Designing a minibinder against NifQ

The target was NifQ from Rhodospirillales, a protein involved in making the iron-molybdenum cofactor of nitrogenase: MTRTRGIYGRLMVARSDLHEPDRHVLASVISLSLAEGGSPLPEALGLDGAVLARLLDAAFPGAFAPGELAAADAGAGDDAIEEPDYRALLLAGRASGVEIEEWLARIVARRSLRPEHLWISLGLRHRQELSDMLHRHFPGVAGRNVRHMRWKKFFYREMCQAEGVYVCKSPVCDVCPDFAHCYGNED

The starting binder had 69 residues: QKKFERYWIEFDGRRYEVYLDYDGKSLYLYVGGQWYHVHFKKPFKDLKSFKGYKKILRLVFKLIFLREQ

In silico complex, binder last:
């Protein structure tokens, strides 16, 4: 019987003491990542197999057999150059110091490498679910998004500013591609 | 006088012209019909050093491509 019991449904049927909105986020990104194919689940989420096993036991106990979704010795895949900074940004603003924050920081950083809006890359139904999760687990950084920017844009701007880098549209010449015409002879 | 040094930077399979002010405080690039000015609070040392600019340029390009469109 598989029609109504897709991966998301199979995960969510398993009872857990973990907060239900968090279980929804984790089930959503796991289900999306498996449906995409192309990368092993640990690499898609940025979690090695041992960490993923702990996540599954805590959020979805008994939903899948040990090793069924990923080998225990599977690697998380290589970081893109900004992922350590991205995780550090999130964790510096974490609420409590609990393990789910570590899981979500890795997942958010890894899934942000995709081209879609972050809530789409997490398999969520709308932006508000992402906002709620970020404010729940990373209030110290999420609370700084007072202008309600797209979340991925906000985090990349925060990383730039942490390096002392500021990006803006140039007011000098916004329609001409010729650098010398627009900015030349200032030397 | 100020001088600009031109670089070709590859991002996501495409090449972009990037112009660095000689003192390393400003970088200019043209993306999607718009010039962008990147200001460095602390001067960037050398764009020819792959290690010194790789992360910063990646962050800058990601931010530019994530602007409201």
């Amino acid at each position: 019987m598989t029609r109504t019991r897709g991966i998301y449904g199979r995960l969510m049927v398993a009872r857990s003491d973990l907060h239900e909105p968090d279980r929804h986020v984790l089930a959503s990104v796991i289900s999306l990542s498996l449906a995409e194919g192309g990368s092993p689940l640990p690499e898609a989420l940025g979690l090695d197999g041992a960490v993923l096993a702990r996540l599954l036991d805590a959020a979805f106990p008994g939903a899948f057999a040990p090793g069924e979704l990923a080998a225990a010795d599977a690697g998380a895949g290589d970081d893109a150059i900004e992922e350590p900074d991205y995780r550090a940004l999130l964790l510096a603003g974490r609420a409590s110091g609990v393990e789910i924050e570590e899981w979500l920081a890795r997942i958010v950083a890894r899934r942000s490498l995709r081209p879609e809006h972050l809530w789409i890359s997490l398999g969520l139904r709308h932006r508000q679910e992402l906002s709620d999760m970020l404010h729940r687990h990373f209030p110290g950084v999420a609370g700084r998004n007072v202008r309600h920017m797209r979340w991925k844009k906000f985090f990349y701007r925060e990383m730039c500013q942490a390096e002392g880098v500021y990006v803006c549209k140039s007011p000098v010449c916004d329609v001409c591609p010729d650098f010398a015409h627009c900015y030349g002879n200032e030397d | 006088q100020k001088k600009f040094e031109r670089y070709w930077i590859e991002f996501d399979g495409r090449r972009y012209e990037v112009y660095l002010d000689y003192d390393g405080k400003s970088l200019y690039l043209y993306v999607g019909g718009q010039w962008y000015h990147v200001h460095f609070k602390k001067p960037f040392k050398d764009l020819k050093s792959f290690k010194g600019y790789k992360k910063i340029l990646r962050l800058v390009f990601k931010l530019i491509f994530l602007r409201e469109q």

The site combined an exposed target strand, Val165 to Lys169, with neighboring helices and loops. Binder strand 4 paired with that strand, while binder helix 2 lay across acidic Glu82, Asp85 and Glu163 and a largely nonpolar patch around Tyr156, Met159 and Cys160. Below, residues numbered up to 69 are the binder's, and those from 80 upward the target's.

Every structure and effect came from computational prediction, not measurement. Each variant was built on the current lead, initially the starting binder.

1. Arg14→Lys + Trp35→Phe + Leu59→Ile changed a noncontacting arginine, a tryptophan against Pro177, Phe179 and Tyr183, and a leucine against Glu82, Tyr156, Met159 and Cys160. Once these mutations were made, the predicted interaction was undermined. Phe35 lacked tryptophan's hydrogen bond to the Cys176 backbone, and Ile59 missed Tyr156, perhaps because its branching fitted poorly. No single cause was isolated.

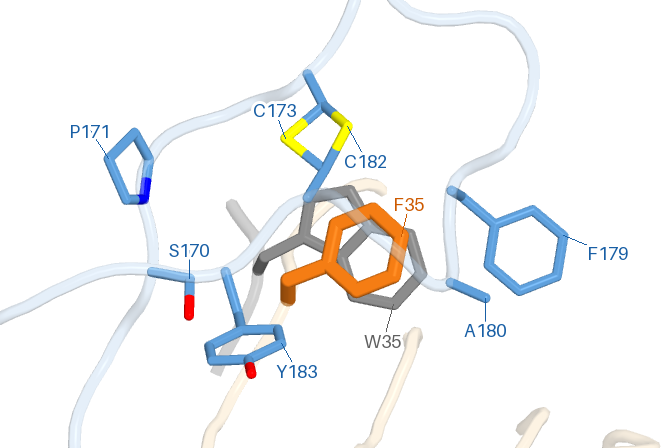
Trp35→Phe, with the old side chain gray, the new one orange, and target residues including Cys173, Phe179 and Cys182 blue. Each close-up shows one of several predicted models, with close polar atoms joined by dashes; only those that persist from model to model count as bonds in the text.

2. Phe4→Leu + Lys55→Tyr replaced a ring touching Phe179 and a lysine salt-bridged to Asp85 and Glu163. Placed in the current lead, the pair left predicted binding about where it was. Leu4 lost contact, while Tyr55 hydrogen-bonded to Asp85 and packed broadly, possibly offsetting the missing salt bridges.

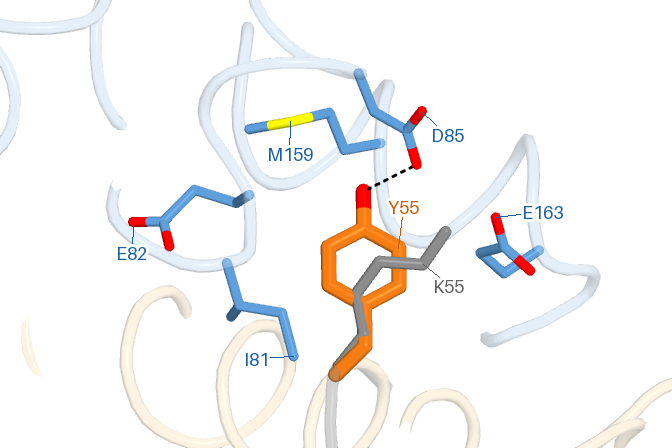
Lys55→Tyr with target Glu82, Asp85 and Glu163.

3. Phe40→Thr + Val60→Tyr + Lys62→Phe altered residues resting on Val165, Val167 and Tyr156, respectively. The combination was a large setback for predicted binding. The binder could not be placed reliably, so contacts offered no explanation; a cavity at 40 or crowding at 60 was conceivable.

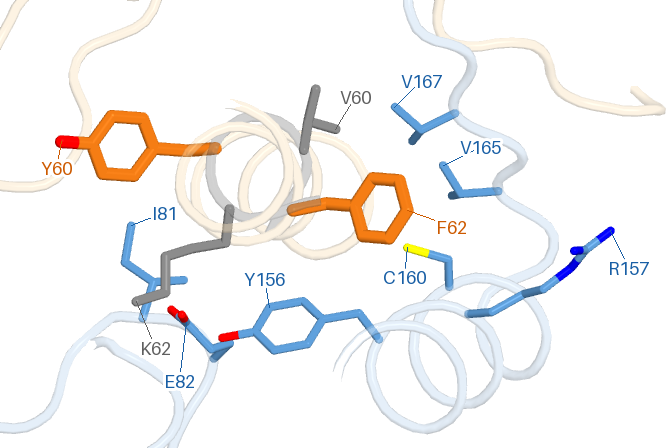
Val60→Tyr + Lys62→Phe with target Tyr156, Val165 and Val167.

4. Lys2→Arg + Val38→Ala + Leu66→Val changed a lysine grazing Asp187, a valine on Val167, and a leucine on Lys152, Lys153 and Tyr156. This variant was expected to bind about as avidly as the current lead. Both smaller side chains gave up packing, but new hydrogen bonds, including Lys41 to Tyr166, may have compensated.

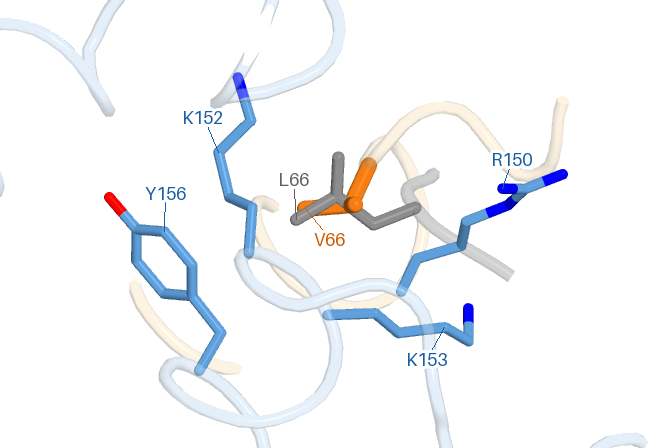
Leu66→Val with target Lys152, Lys153 and Tyr156.

5. Phe4→Leu + Ile64→Met replaced side chains touching Phe179 and Val167, respectively. The modelled hold on the target was essentially unchanged. Leu4 made no lasting contact and Met64 only brushed Val167, suggesting that both original contacts were dispensable.

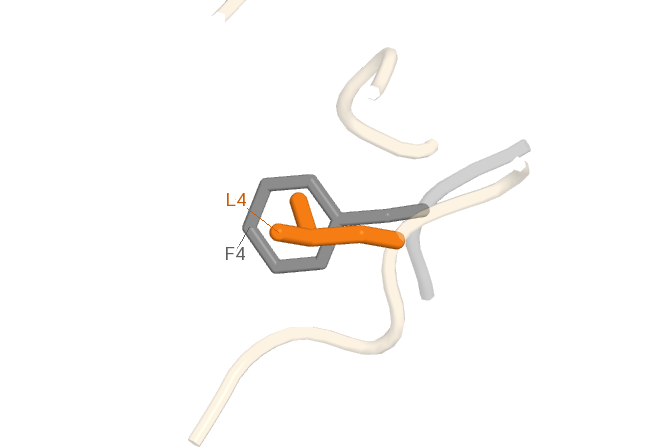
Phe4→Leu, with the old binder overlaid on the new pose and no target residue near enough to draw.

6. Tyr36→Phe + Leu63→Lys + Glu68→Ile involved a tyrosine on Lys169, a leucine on Lys153, Arg157 and Val167, and a noncontacting glutamate. Together they weakened predicted binding. Phe36 kept its contact and Ile68 found none. Lys63 put positive charge against Arg157 and nonpolar Val167, making it the likeliest cause.

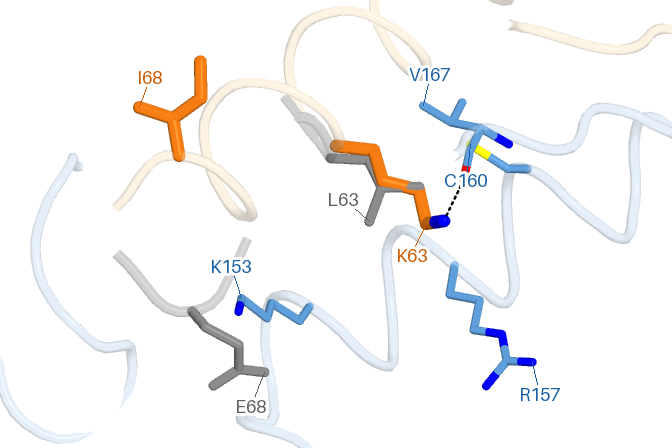
Leu63→Lys + Glu68→Ile with target Lys153, Arg157 and Val167.

7. Tyr19→Leu + Trp35→Phe changed two residues that both leaned on Phe179. Once they were replaced, the predicted interaction was roughly preserved. Neither newcomer packed against Phe179, but Phe35 kept the backbone hydrogen bond with Ser170, so tryptophan's wider reach appeared unnecessary here.

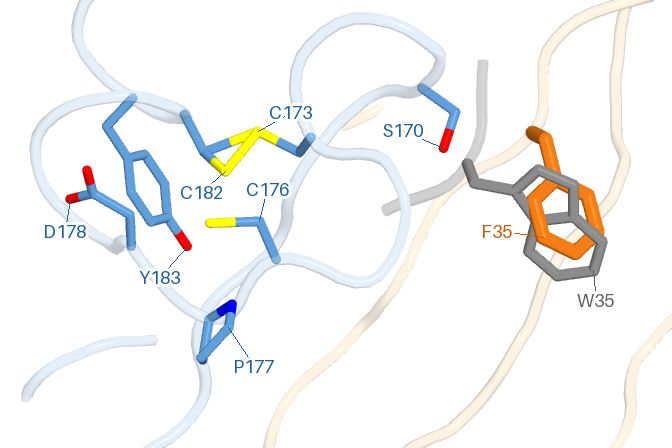
Trp35→Phe with target Ser170, Cys176 and Pro177.

8. Trp35→Tyr + Leu59→Phe + Arg67→Phe replaced the tryptophan on Phe179, the leucine on the nonpolar patch, and an arginine grazing Lys153. In the current lead, they left computed binding about where it was. Tyr35 retained only its backbone bond. Phe59 lay against Met159 and Cys160, and Phe67 against Lys153, perhaps balancing that loss.

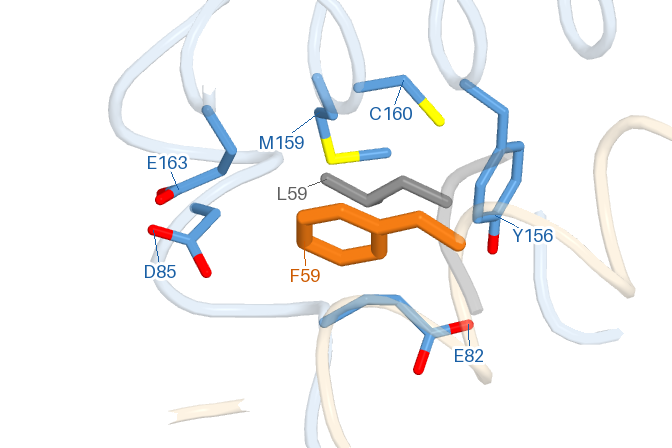
Leu59→Phe with target Asp85, Met159 and Cys160.

9. Tyr36→Phe + Arg67→Ser changed the ring on Lys169 and the arginine beside Lys153. Introduced into this binder, the pair improved predicted binding, and the variant became the current lead. Phe36 still touched Lys169, which gained a backbone hydrogen bond from Ser67. That bond, or less positive charge near the target's lysines, may have helped.

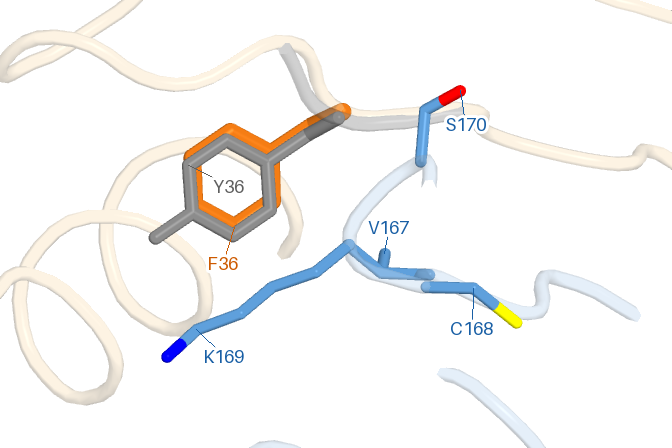
Tyr36→Phe with target Lys169 and Ser170.

10. Trp35→Val + His39→Thr + Asp46→Ser altered a tryptophan with contacts spanning Cys173 to Tyr183, a histidine on Tyr166, and a noncontacting aspartate. This variant was expected to bind less avidly than the current lead. Val35 and Thr39 kept their backbone bonds but lost their packing, probably being too short.

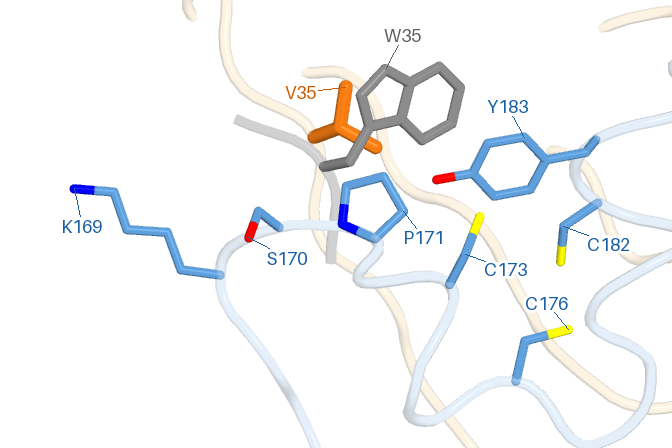
Trp35→Val with target Ser170, Cys173 and Tyr183.

11. His37→Ile + Lys62→Val replaced a histidine backbone-paired with Cys168 and a lysine on Tyr156. The modelled hold loosened. Both contacts survived, but Val38 and Leu63 came off Val167, and His39 stopped packing against Tyr166, suggesting a less snug fit along the strand.

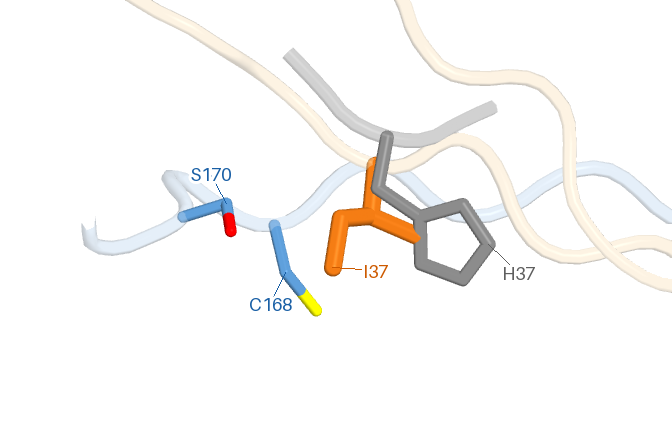
His37→Ile with target Cys168 and Ser170.

12. Asp12→Tyr + Trp35→Val changed a noncontacting loop residue and the tryptophan on Pro177, Phe179 and Tyr183. The pair weakened predicted binding. Tyr12 reached Arg114 and Pro115, while Val35 again kept only its backbone bond. Two setbacks with valine suggested that position 35 preferred a ring.

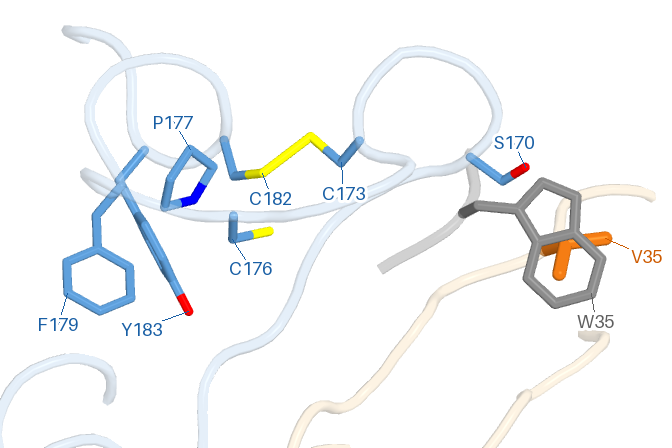
Trp35→Val with target Pro177, Phe179 and Tyr183.

13. Ser26→Leu + Lys45→Glu + Lys51→Arg altered two residues without steady contacts and a loop lysine grazing Ile81. Once these were made, the computed interaction was undermined. Arg51 settled against Ile81 and His39 lost its packing on Tyr166, but the contacts gave no clear explanation.

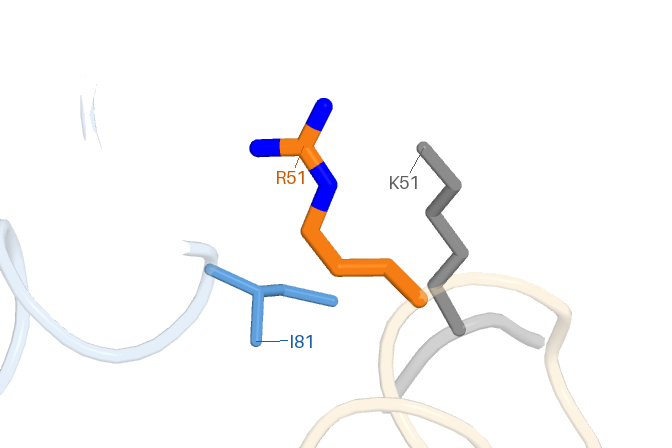
Lys51→Arg with target Ile81.

14. Lys41→Ala + Leu59→Met + Val60→Thr changed a lysine on Gly164 and Tyr166, a leucine on Glu82, Tyr156 and Met159, and a valine on Val167. They shifted predicted binding favorably, and this variant became the current lead. Ala41 kept the backbone bond to Gly164, Met59 touched Glu82 and Met159, and Thr60 met Val165. Flexible methionine may have eased the helix into place, though no mutation was tested alone.

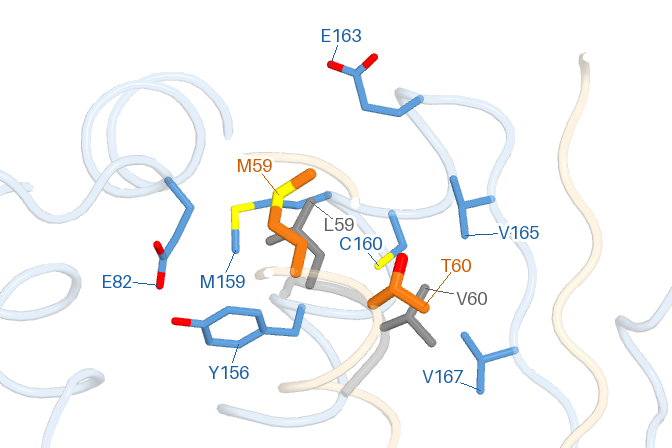
Leu59→Met + Val60→Thr with target Glu82, Met159 and Val165.

15. His39→Thr + Leu63→Tyr replaced the histidine on Tyr166 and a leucine nestled among Tyr156, Arg157, Cys160 and Val167. The pair was a large setback for predicted binding. Thr39 lost its packing, Tyr63 traded Cys160 for Lys153, and Ser67 lost its bond to Lys169. The larger ring may have displaced the helix end.

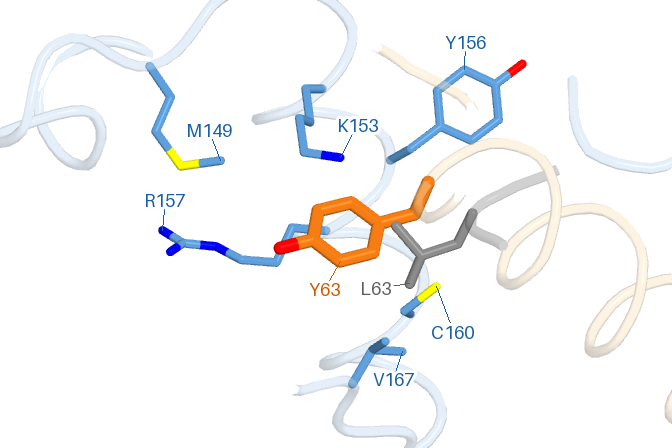
Leu63→Tyr with target Tyr156, Arg157 and Val167.

16. Phe44→Ser + Asp46→Ser + Met59→Ile changed two noncontacting residues in helix 1 and the methionine on Glu82 and Met159. This variant was expected to bind less avidly than the current lead. Yet both serines hydrogen-bonded to Glu163, and Ile59 added Tyr156 and Cys160. Contacts did not explain the decline; isoleucine may have suited the helix poorly, or Phe44 may have supported the fold.

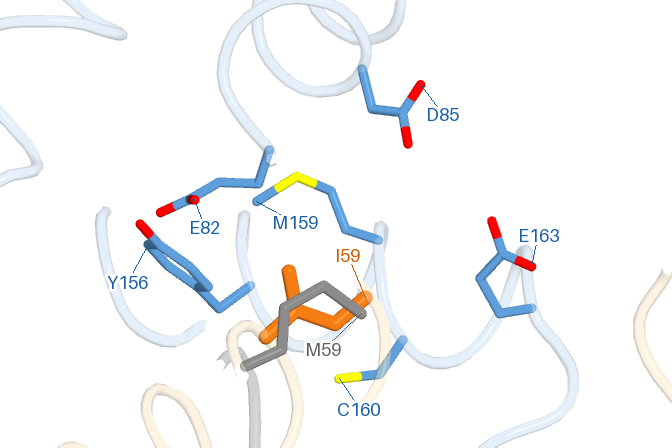
Met59→Ile with target Tyr156, Met159 and Cys160.

17. His37→Arg + Leu63→Tyr altered a histidine touching Cys176 and the leucine between the target's helix and strand. The modelled hold loosened greatly. Arg37 kept its backbone pairing but left Cys176. Again Tyr63 missed Cys160 and the Ser67 bond disappeared, pointing to tyrosine as the probable shared cause.

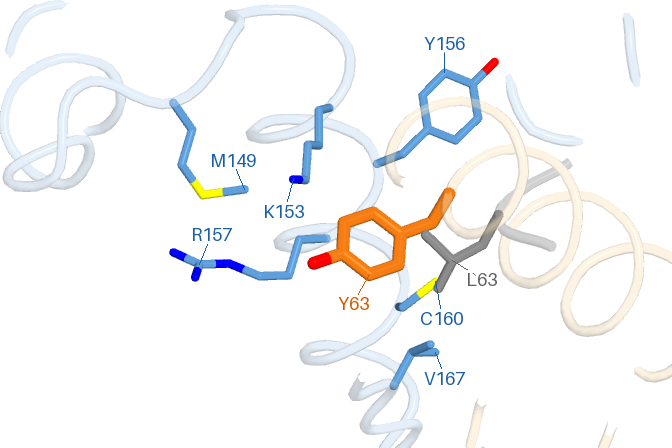
Leu63→Tyr with target Lys153, Cys160 and Val167.

The best design was variant 14, predicted to bind far better than the start and carrying Tyr36→Phe + Lys41→Ala + Leu59→Met + Val60→Thr + Arg67→Ser: QKKFERYWIEFDGRRYEVYLDYDGKSLYLYVGGQWFHVHFAKPFKDLKSFKGYKKILRMTFKLIFLSEQ

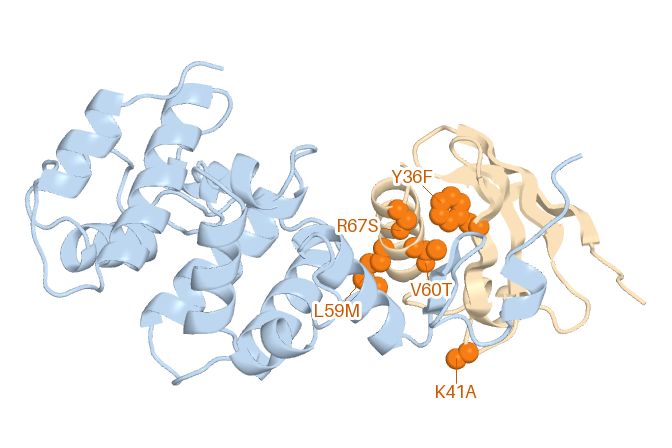
The final complex, with the target pale blue, the binder pale orange, and side chains differing from the start as orange spheres.

The predictions favored a binder whose residues 37, 39 and 41 paired through the backbone with target Cys168, Tyr166 and Gly164, with rings at 36, 39 and 40 covering Lys169, Tyr166 and Val165. On helix 2, they favored leucine at 63 and, in combination with other mutations, methionine at 59, threonine at 60 and serine at 67. Lys55 and Arg58 met the acidic patch, though tyrosine was tolerated at 55. Position 35 fared best with an aromatic residue, although Trp35 was not among the final model's contacts. The predictions argued against tyrosine or lysine at 63, valine at 35, isoleucine at 59, replacing His37 or His39, and shrinking 40 while adding rings at 60 and 62, each inferred from variants with several mutations.